Designing a minibinder against ComA

The target is ComA, a transcriptional regulatory protein from Bacillus subtilis; the sequence used here may cover just one domain. The site spans several helices and adjoining loops, mixing charged, polar and hydrophobic side chains.

Target sequence: MGSSHHHHHHSSGLVPRGSHMSSQKEQDVLTPRECLILQEVEKGFTNQEIADALHLSKRSIEYSLTSIFNKLNVGSRTEAVLIAKSDGVL

Starting binder, 91 residues: MKRKLERRFRKEIKYVEGVRRKVKRLVGDREMLRNLRDIERHLKRGLRRLENLPAEKLTRRRIEEFLNILQVAHSLANSILKAAKAIKAAQ

The two are predicted to dock like this:
């Protein structure tokens, strides 16, 4: 049983490889923008109200919420707030 | 504790349903109503989970989880109602 390091030193050119270990949790971490959107959701605002407050389109808010739901593995707005509060994100 | 939590869920469901009727009368905003129905659905799902959970499996951690559902639902419903009242007042 030898210790084996992956010596793939060559990146594919655009994405650094080996700058740190790939982590499943990095793709599950909400971005600052996503956290801001959830804070507005917690205040009871509609997607249109959030879009207006953040100077974004309603479609952009919808895409962000889809990303949030996928990252939190939830299927609803209420569940997203619940999980975010439980995890200390909110 | 299980019966107490079940009664609390039924009370909260009735409360949020009342909020939805009031928001419909105040502004009738479709997105606000959809968000309130989402809260109701989540509460009803929580109640079903609680009803199907044997009392001996209702651990302290699970009690806290159910209480958190109730707290978040209440807070979100009230926030939506506050927003609806503000819109009405501005008309």

On the binder's second helix, Glu31 and Met32 meet target Thr46, Asn35 and Asp38 meet target Arg77, and His42 and Arg45 meet target Glu79. On its third helix, Ile69, Val72, Leu76, Ser79 and Ile80 cover a target surface running from Leu82 and Val81 to Lys43 and Gly44.

All structures and binding outcomes here are computed predictions, with no measurements behind them. Each round alters the running best, initially the starting binder, and is judged against it.

Round 1. S79Y puts a large aromatic ring on the third helix, where Ser79 rests against target Lys43. The variant's predicted grip on the target is far looser than before, and serine stays. No reliable bound arrangement emerges, so it is only an inference that tyrosine is too bulky here.

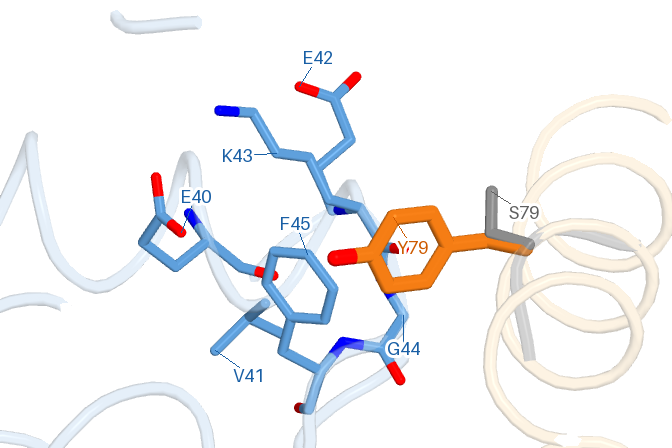
S79Y overlaid on the earlier pose near target Glu42, Lys43 and Gly44, with the old side chain gray, the new one orange and target residues blue. In every panel, a dashed line is a polar contact in that particular model; the text counts only contacts that most of the models share.

Round 2. H42S shortens a second-helix residue that lies against target Thr78 and Glu79. As a result, predicted affinity decreases sharply, and the substitution is dropped. The binder cannot be placed with any certainty; serine may be too short to cover the surface that histidine does.

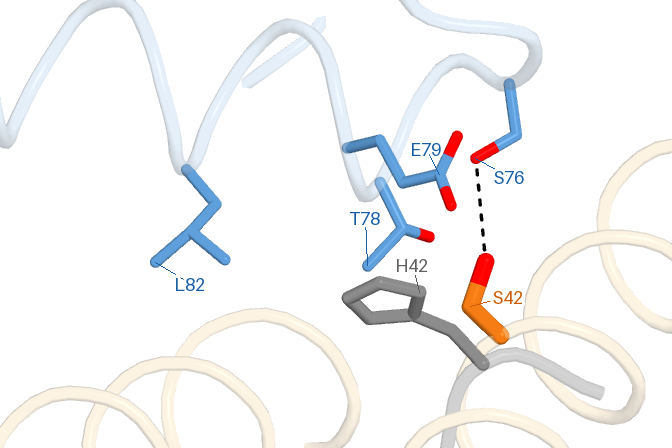
H42S beside target Ser76, Thr78, Glu79 and Leu82.

Round 3. H42Q replaces the same histidine, against target Thr78 and Glu79, with a flexible amide. In the predictions, H42Q appears to boost binding, and it joins the running best. Gln42 keeps both contacts and adds a hydrogen bond to target Ser76. It probably has enough length to preserve the packing while turning its amide toward a polar partner.

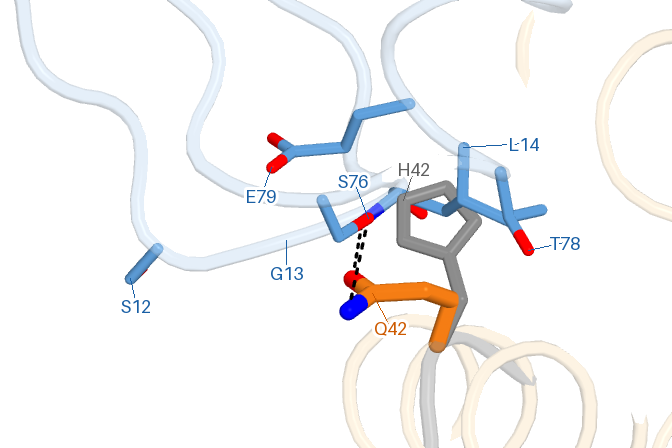
H42Q near target Ser76, Thr78 and Glu79, with the old binder overlaid on the new pose.

Round 4. S75K puts a long, positive side chain in place of third-helix Ser75, which has no lasting target contact. Bearing this substitution, the binder is predicted to bind far less strongly, so Ser75 remains. No dependable complex results, and the contacts do not explain why.

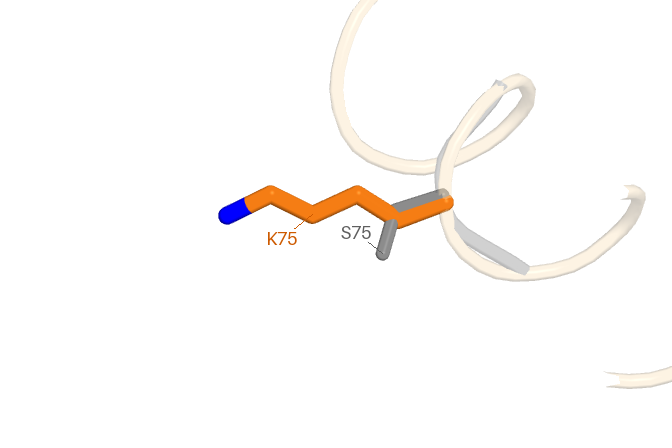
S75K overlaid on the earlier pose, with no target residue close enough to draw.

Round 5. L76I/S79G alters two third-helix residues: Leu76, now leaning on target Glu42, and Ser79, against target Lys43. Under this pair, computed affinity moves steeply downward, and neither is kept. The binder's placement becomes uncertain. Isoleucine branches near the backbone and glycine makes helices more flexible, but this round cannot separate their effects.

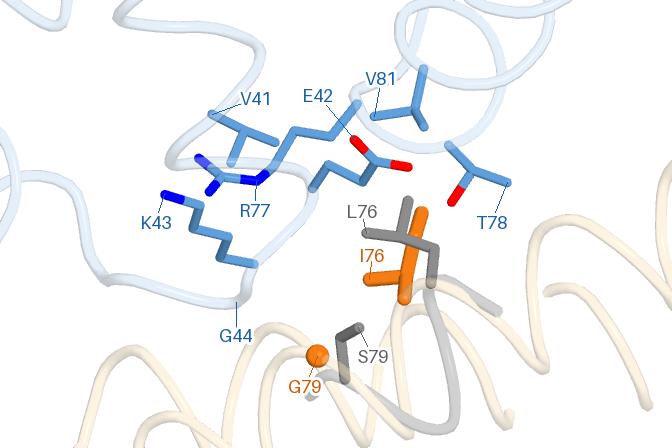
L76I/S79G among target Glu42, Lys43, Thr78 and Val81.

Round 6. S79G alone removes the side chain that meets target Lys43. The variant's modelled grip is much looser than before, and the running best stands. With no clear bound structure, lost packing or a less stable helix are only possibilities. Either way, glycine by itself is enough to cause the loss in this particular sequence.

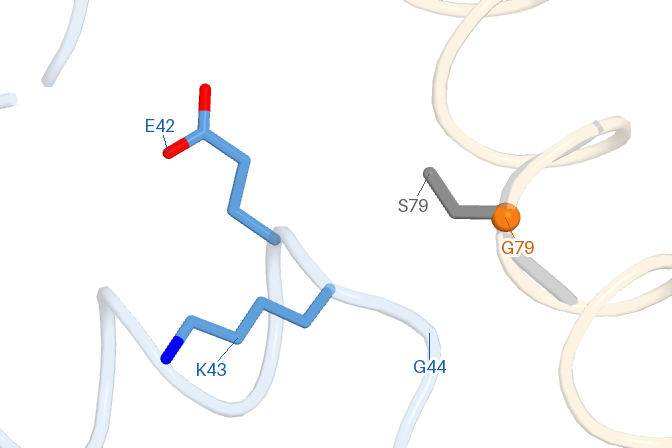
S79G overlaid on the earlier pose beside target Glu42, Lys43 and Gly44.

Round 7. E31Q/R45L removes two charges from the second helix. Glu31 touches target Thr46 and Asn47, hydrogen-bonds to the Asn47 backbone and forms a salt bridge with target Lys58; binder Arg45 currently has no steady partner. The pair appears to compromise predicted binding severely and is discarded. No trustworthy pose remains. Losing the Glu31 charge could matter, but so could the new leucine.

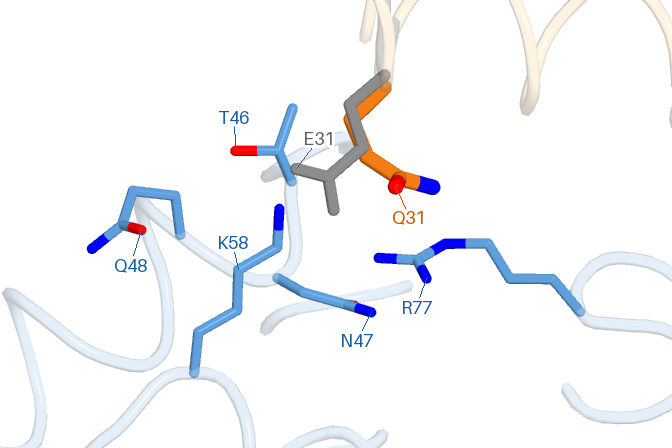
E31Q overlaid on the earlier pose near target Thr46, Asn47 and Lys58.

Round 8. M32V/I80L changes two residues facing a target loop, Met32 at its Thr46 and Ile80 at its Gly44. Bearing these substitutions, the binder is expected to bind much less strongly, and both are set aside. It finds no well-defined position. Both side chains remain hydrophobic, which suggests that reach or shape matters at one or both sites.

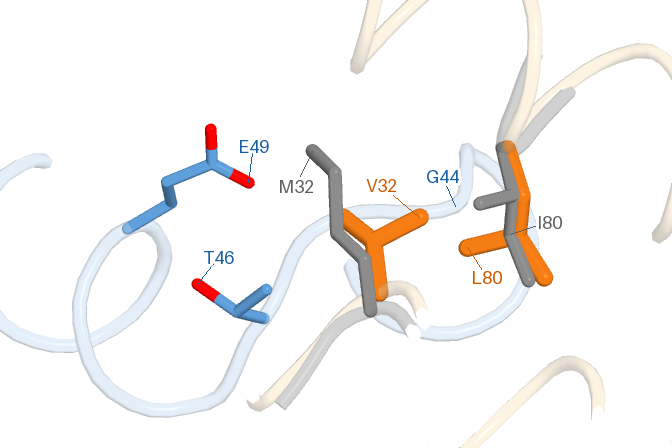
M32V/I80L overlaid on the earlier pose by target Gly44, Thr46 and Glu49.

Round 9. M32L/L76M swaps the residue types of Met32, against target Thr46, and Leu76, against target Glu42. Under the swap, predicted affinity moves far downward, and it is not kept. The complex is too uncertain to interpret, though the unchanged composition suggests that where each shape sits counts for more than overall hydrophobicity.

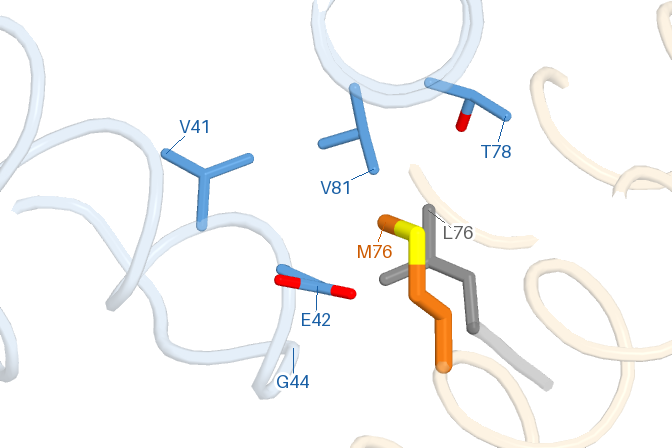
L76M among target Val41, Glu42, Thr78 and Val81.

Round 10. N68V/S79T alters third-helix Asn68, which grazes target Leu82, and Ser79, against target Lys43. This variant's computed grip is far looser, so the running best is unchanged. No credible pose is available. Both new residues branch at the beta carbon, which may strain the helix, but neither can be singled out.

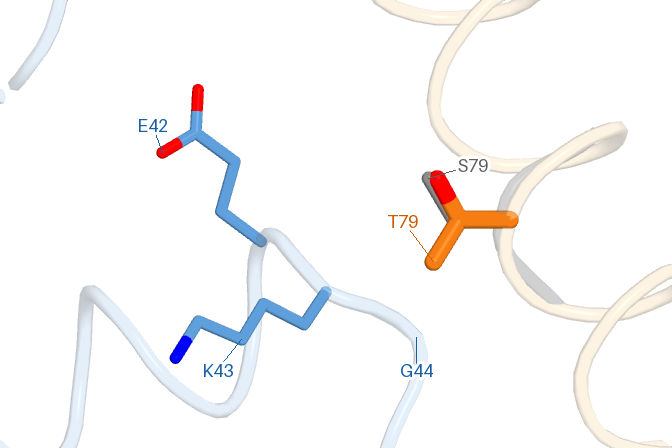
S79T overlaid on the earlier pose beside target Glu42, Lys43 and Gly44.

Round 11. E31A/R61D trims Glu31, the partner of target Thr46, Asn47 and Lys58, and reverses the charge of third-helix Arg61, which makes no regular target contact. As a result, modelled affinity decreases greatly, and both are dropped. The binding geometry is unresolved. Alanine could forfeit the polar contacts of Glu31, although the charge reversal may also contribute.

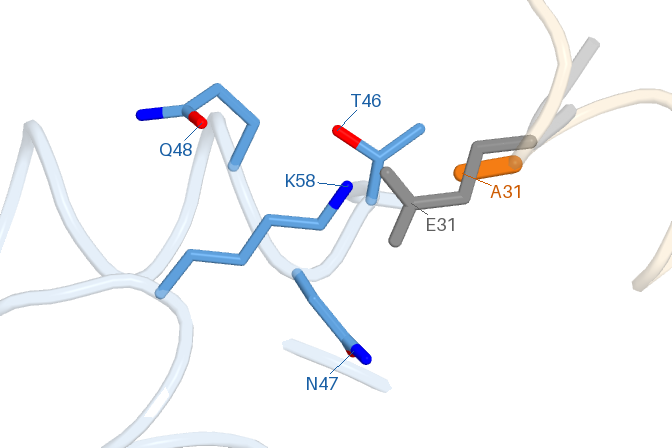
E31A overlaid on the earlier pose near target Thr46, Asn47 and Lys58.

Round 12. I69G/L76K replaces two hydrophobic third-helix residues: Ile69, now just brushing target Leu82, and Leu76, against target Glu42. In the predictions, the pair appears to compromise binding badly and is rejected. No settled complex emerges. Glycine may weaken the helix, or lysine may bring a charge too near the target's nonpolar Val81.

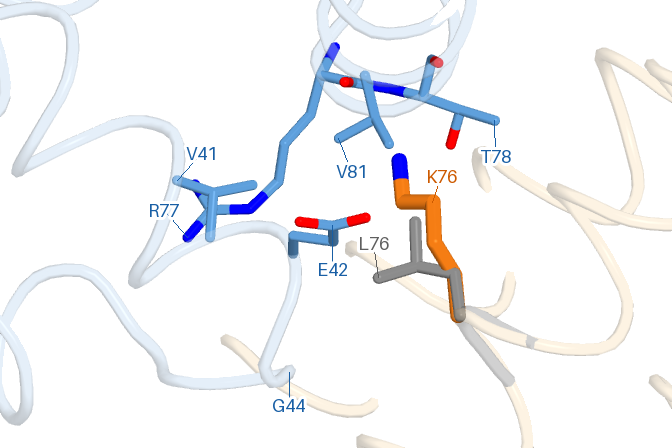
L76K overlaid on the earlier pose among target Glu42, Thr78 and Val81.

Round 13. F66W/I69W puts tryptophans at Phe66, which has no consistent target contact, and Ile69, at the edge of target Leu82. Bearing both, the binder is predicted to bind far less strongly, and neither carries forward. Its position is again unclear; the large rings might crowd the interface or the binder's own core.

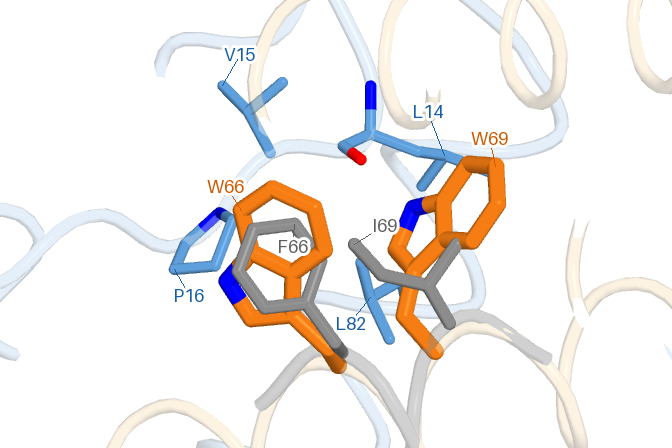
F66W/I69W overlaid on the earlier pose near target Leu14, Val15, Pro16 and Leu82.

Round 14. E31N/Q42T shortens both Glu31, which engages target Thr46, Asn47 and Lys58, and Gln42, which engages target Ser76, Thr78 and Glu79. Under this pair, computed affinity moves sharply downward, and the longer residues stay. The binder sits differently: Asn31 has no stable contact, while Thr42 hydrogen-bonds to target Glu79 and lies against target Leu82 and Ile83. One or both shorter side chains probably cannot reach the former partners, and new contacts need not make up for that.

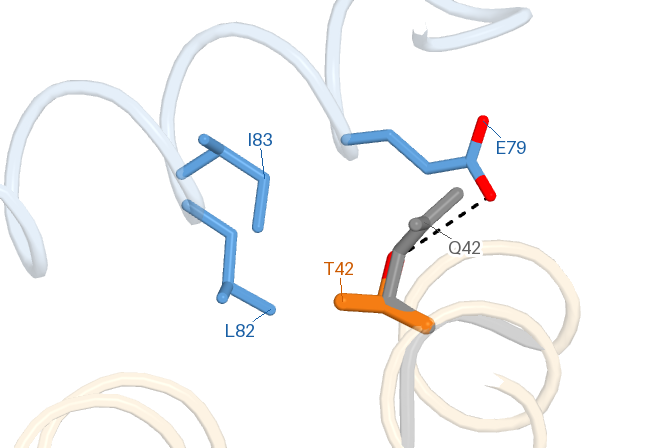
Q42T near target Glu79, Leu82 and Ile83, with the old binder overlaid on the new pose.

Round 15. M32R/L76I puts a positive charge at Met32, against target Thr46, and shifts the branching of Leu76, against target Glu42. The variant's predicted grip is tighter than before, and it becomes the running best. Arg32 still meets Thr46 and adds a salt bridge to target Glu49, while Ile76 touches target Val81 as well as Glu42. Binder Arg45 regains its salt bridge to target Glu79, but binder Glu31 and Ala83 lose target Lys58 and Phe45, respectively. Arginine plausibly offers methionine's reach plus a complementary charge, though neither substitution can take sole credit.

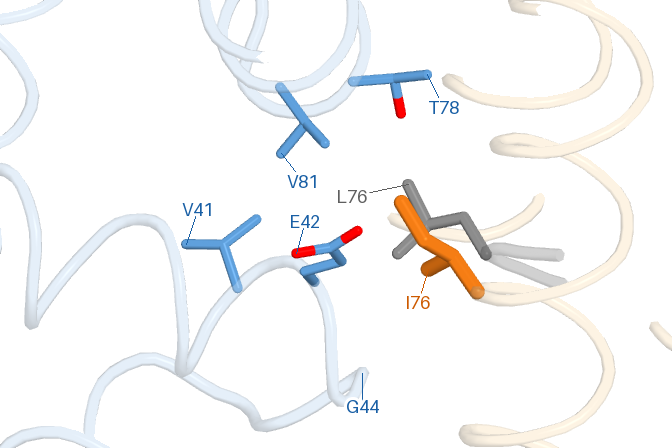
L76I among target Val41, Glu42, Thr78 and Val81.

Round 16. R32K/I39M changes Arg32, the partner of target Thr46 and Glu49, and second-helix Ile39, which skims target Thr78. As a result, predicted affinity decreases steeply, and the pair is dropped. Lys32 keeps the Glu49 salt bridge but loses the Thr46 packing, and Met39 only skims Thr78. Binder Asp29 now lies near the like-charged Glu49, while binder Glu31 recovers its bridge to target Lys58. Lost packing and repulsion may outweigh that recovery, although Met39 could also play a part.

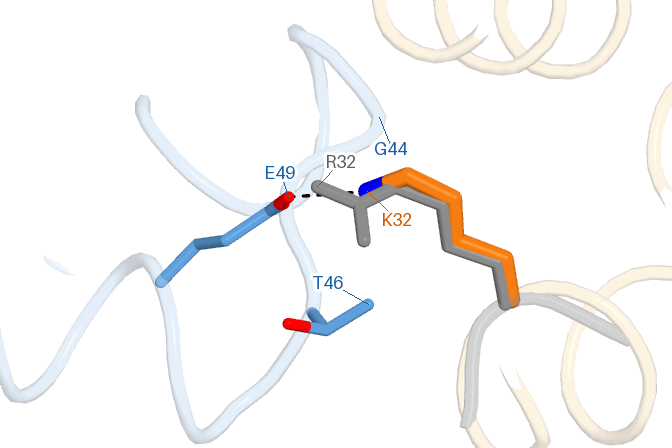
R32K near target Gly44, Thr46 and Glu49, with the old binder overlaid on the new pose.

Round 17. E65K/S79G reverses the charge of third-helix Glu65, which has no steady target partner, and removes the Ser79 side chain from beside target Lys43. In the predictions, the pair appears to boost binding, and both enter the running best. Lys65 grazes target Ser86, and Gly79 lightly meets target Lys43 and Gly44. Binder Ser75 gains a hydrogen bond to the backbone of target Glu42, while binder Ile76 loses target Val81. The helix may be settling differently. Since S79G fares poorly in rounds 5 and 6, its effect seems to depend on the surrounding sequence, perhaps Lys65 or Arg32.

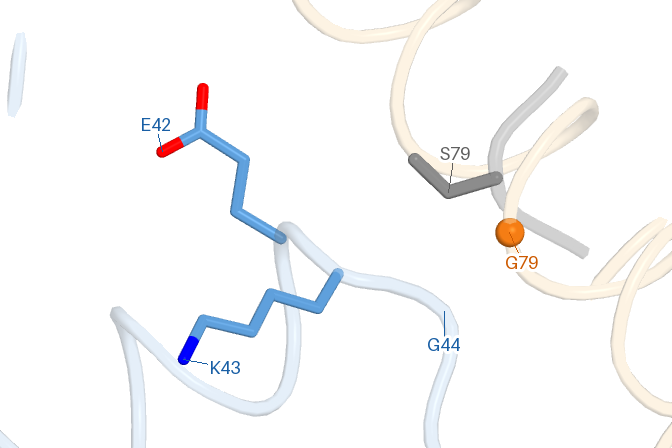
S79G beside target Glu42, Lys43 and Gly44.

Round 18. I39V/E64D takes one carbon each from Ile39, in faint contact with target Thr78, and third-helix Glu64, which has no lasting contact. Bearing these substitutions, the binder is predicted to bind more strongly, and both are kept. Val39 still only brushes Thr78 and Asp64 has no steady partner, but binder Gln42 regains packing against target Glu79. A subtle shift is possible; the substituted residues' own contacts do not explain the gain.

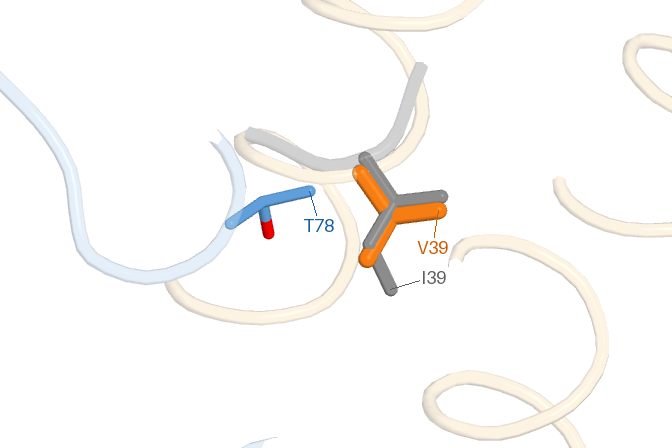
I39V beside target Thr78.

The best design overall comes from round 18 and carries M32R/I39V/H42Q/E64D/E65K/L76I/S79G. It is predicted to bind far better than the starting binder, through a well-defined interface.

Final sequence: MKRKLERRFRKEIKYVEGVRRKVKRLVGDRERLRNLRDVERQLKRGLRRLENLPAEKLTRRRIDKFLNILQVAHSIANGILKAAKAIKAAQ

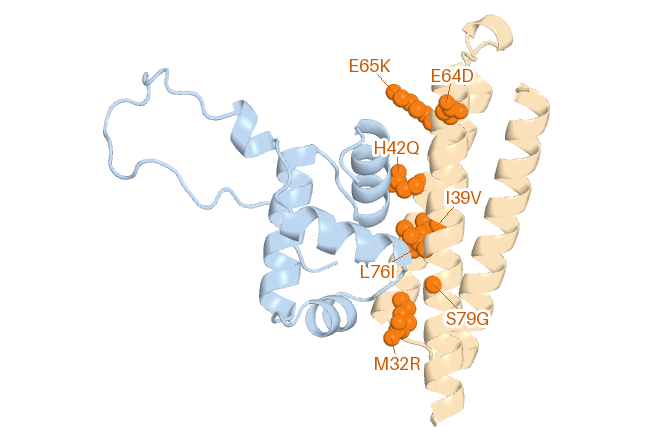
The whole final complex, with the target pale blue, the binder pale orange and side chains that differ from the start as orange spheres.

On the binder's second helix, the predictions favor polar side chains with enough reach to bond and pack. Gln42 hydrogen-bonds to target Ser76 while covering target Thr78, Glu79 and Leu82, and it is the only improvement isolated by a single substitution. Arg32 lies against target Thr46 and pairs with target Glu49. Glu31 bonds to the backbone of target Asn47, its salt bridge apparently being dispensable, and Arg45 pairs with target Glu79. Binder Asn35 and Asp38, never varied, complete this face, the first against target Arg77 and the second bonded to target Ser76 and Thr78.

On the third helix, they favor medium-sized hydrophobic residues: Ile69 and Val72 around target Leu82, Ile76 against target Glu42 and Thr78, and Ile80 over target Gly44. Alongside these, the binder's small polar Asn68 and Ser75 hydrogen-bond to the target backbone.

The predictions disfavor serine at binder position 42, lysine at 75 and tyrosine at 79, and they accept glycine at 79 only in some sequences. Paired substitutions also argue, less directly, against shortening Glu31, putting valine, leucine or lysine at 32, placing glycine or tryptophan at 69, or introducing lysine at 76.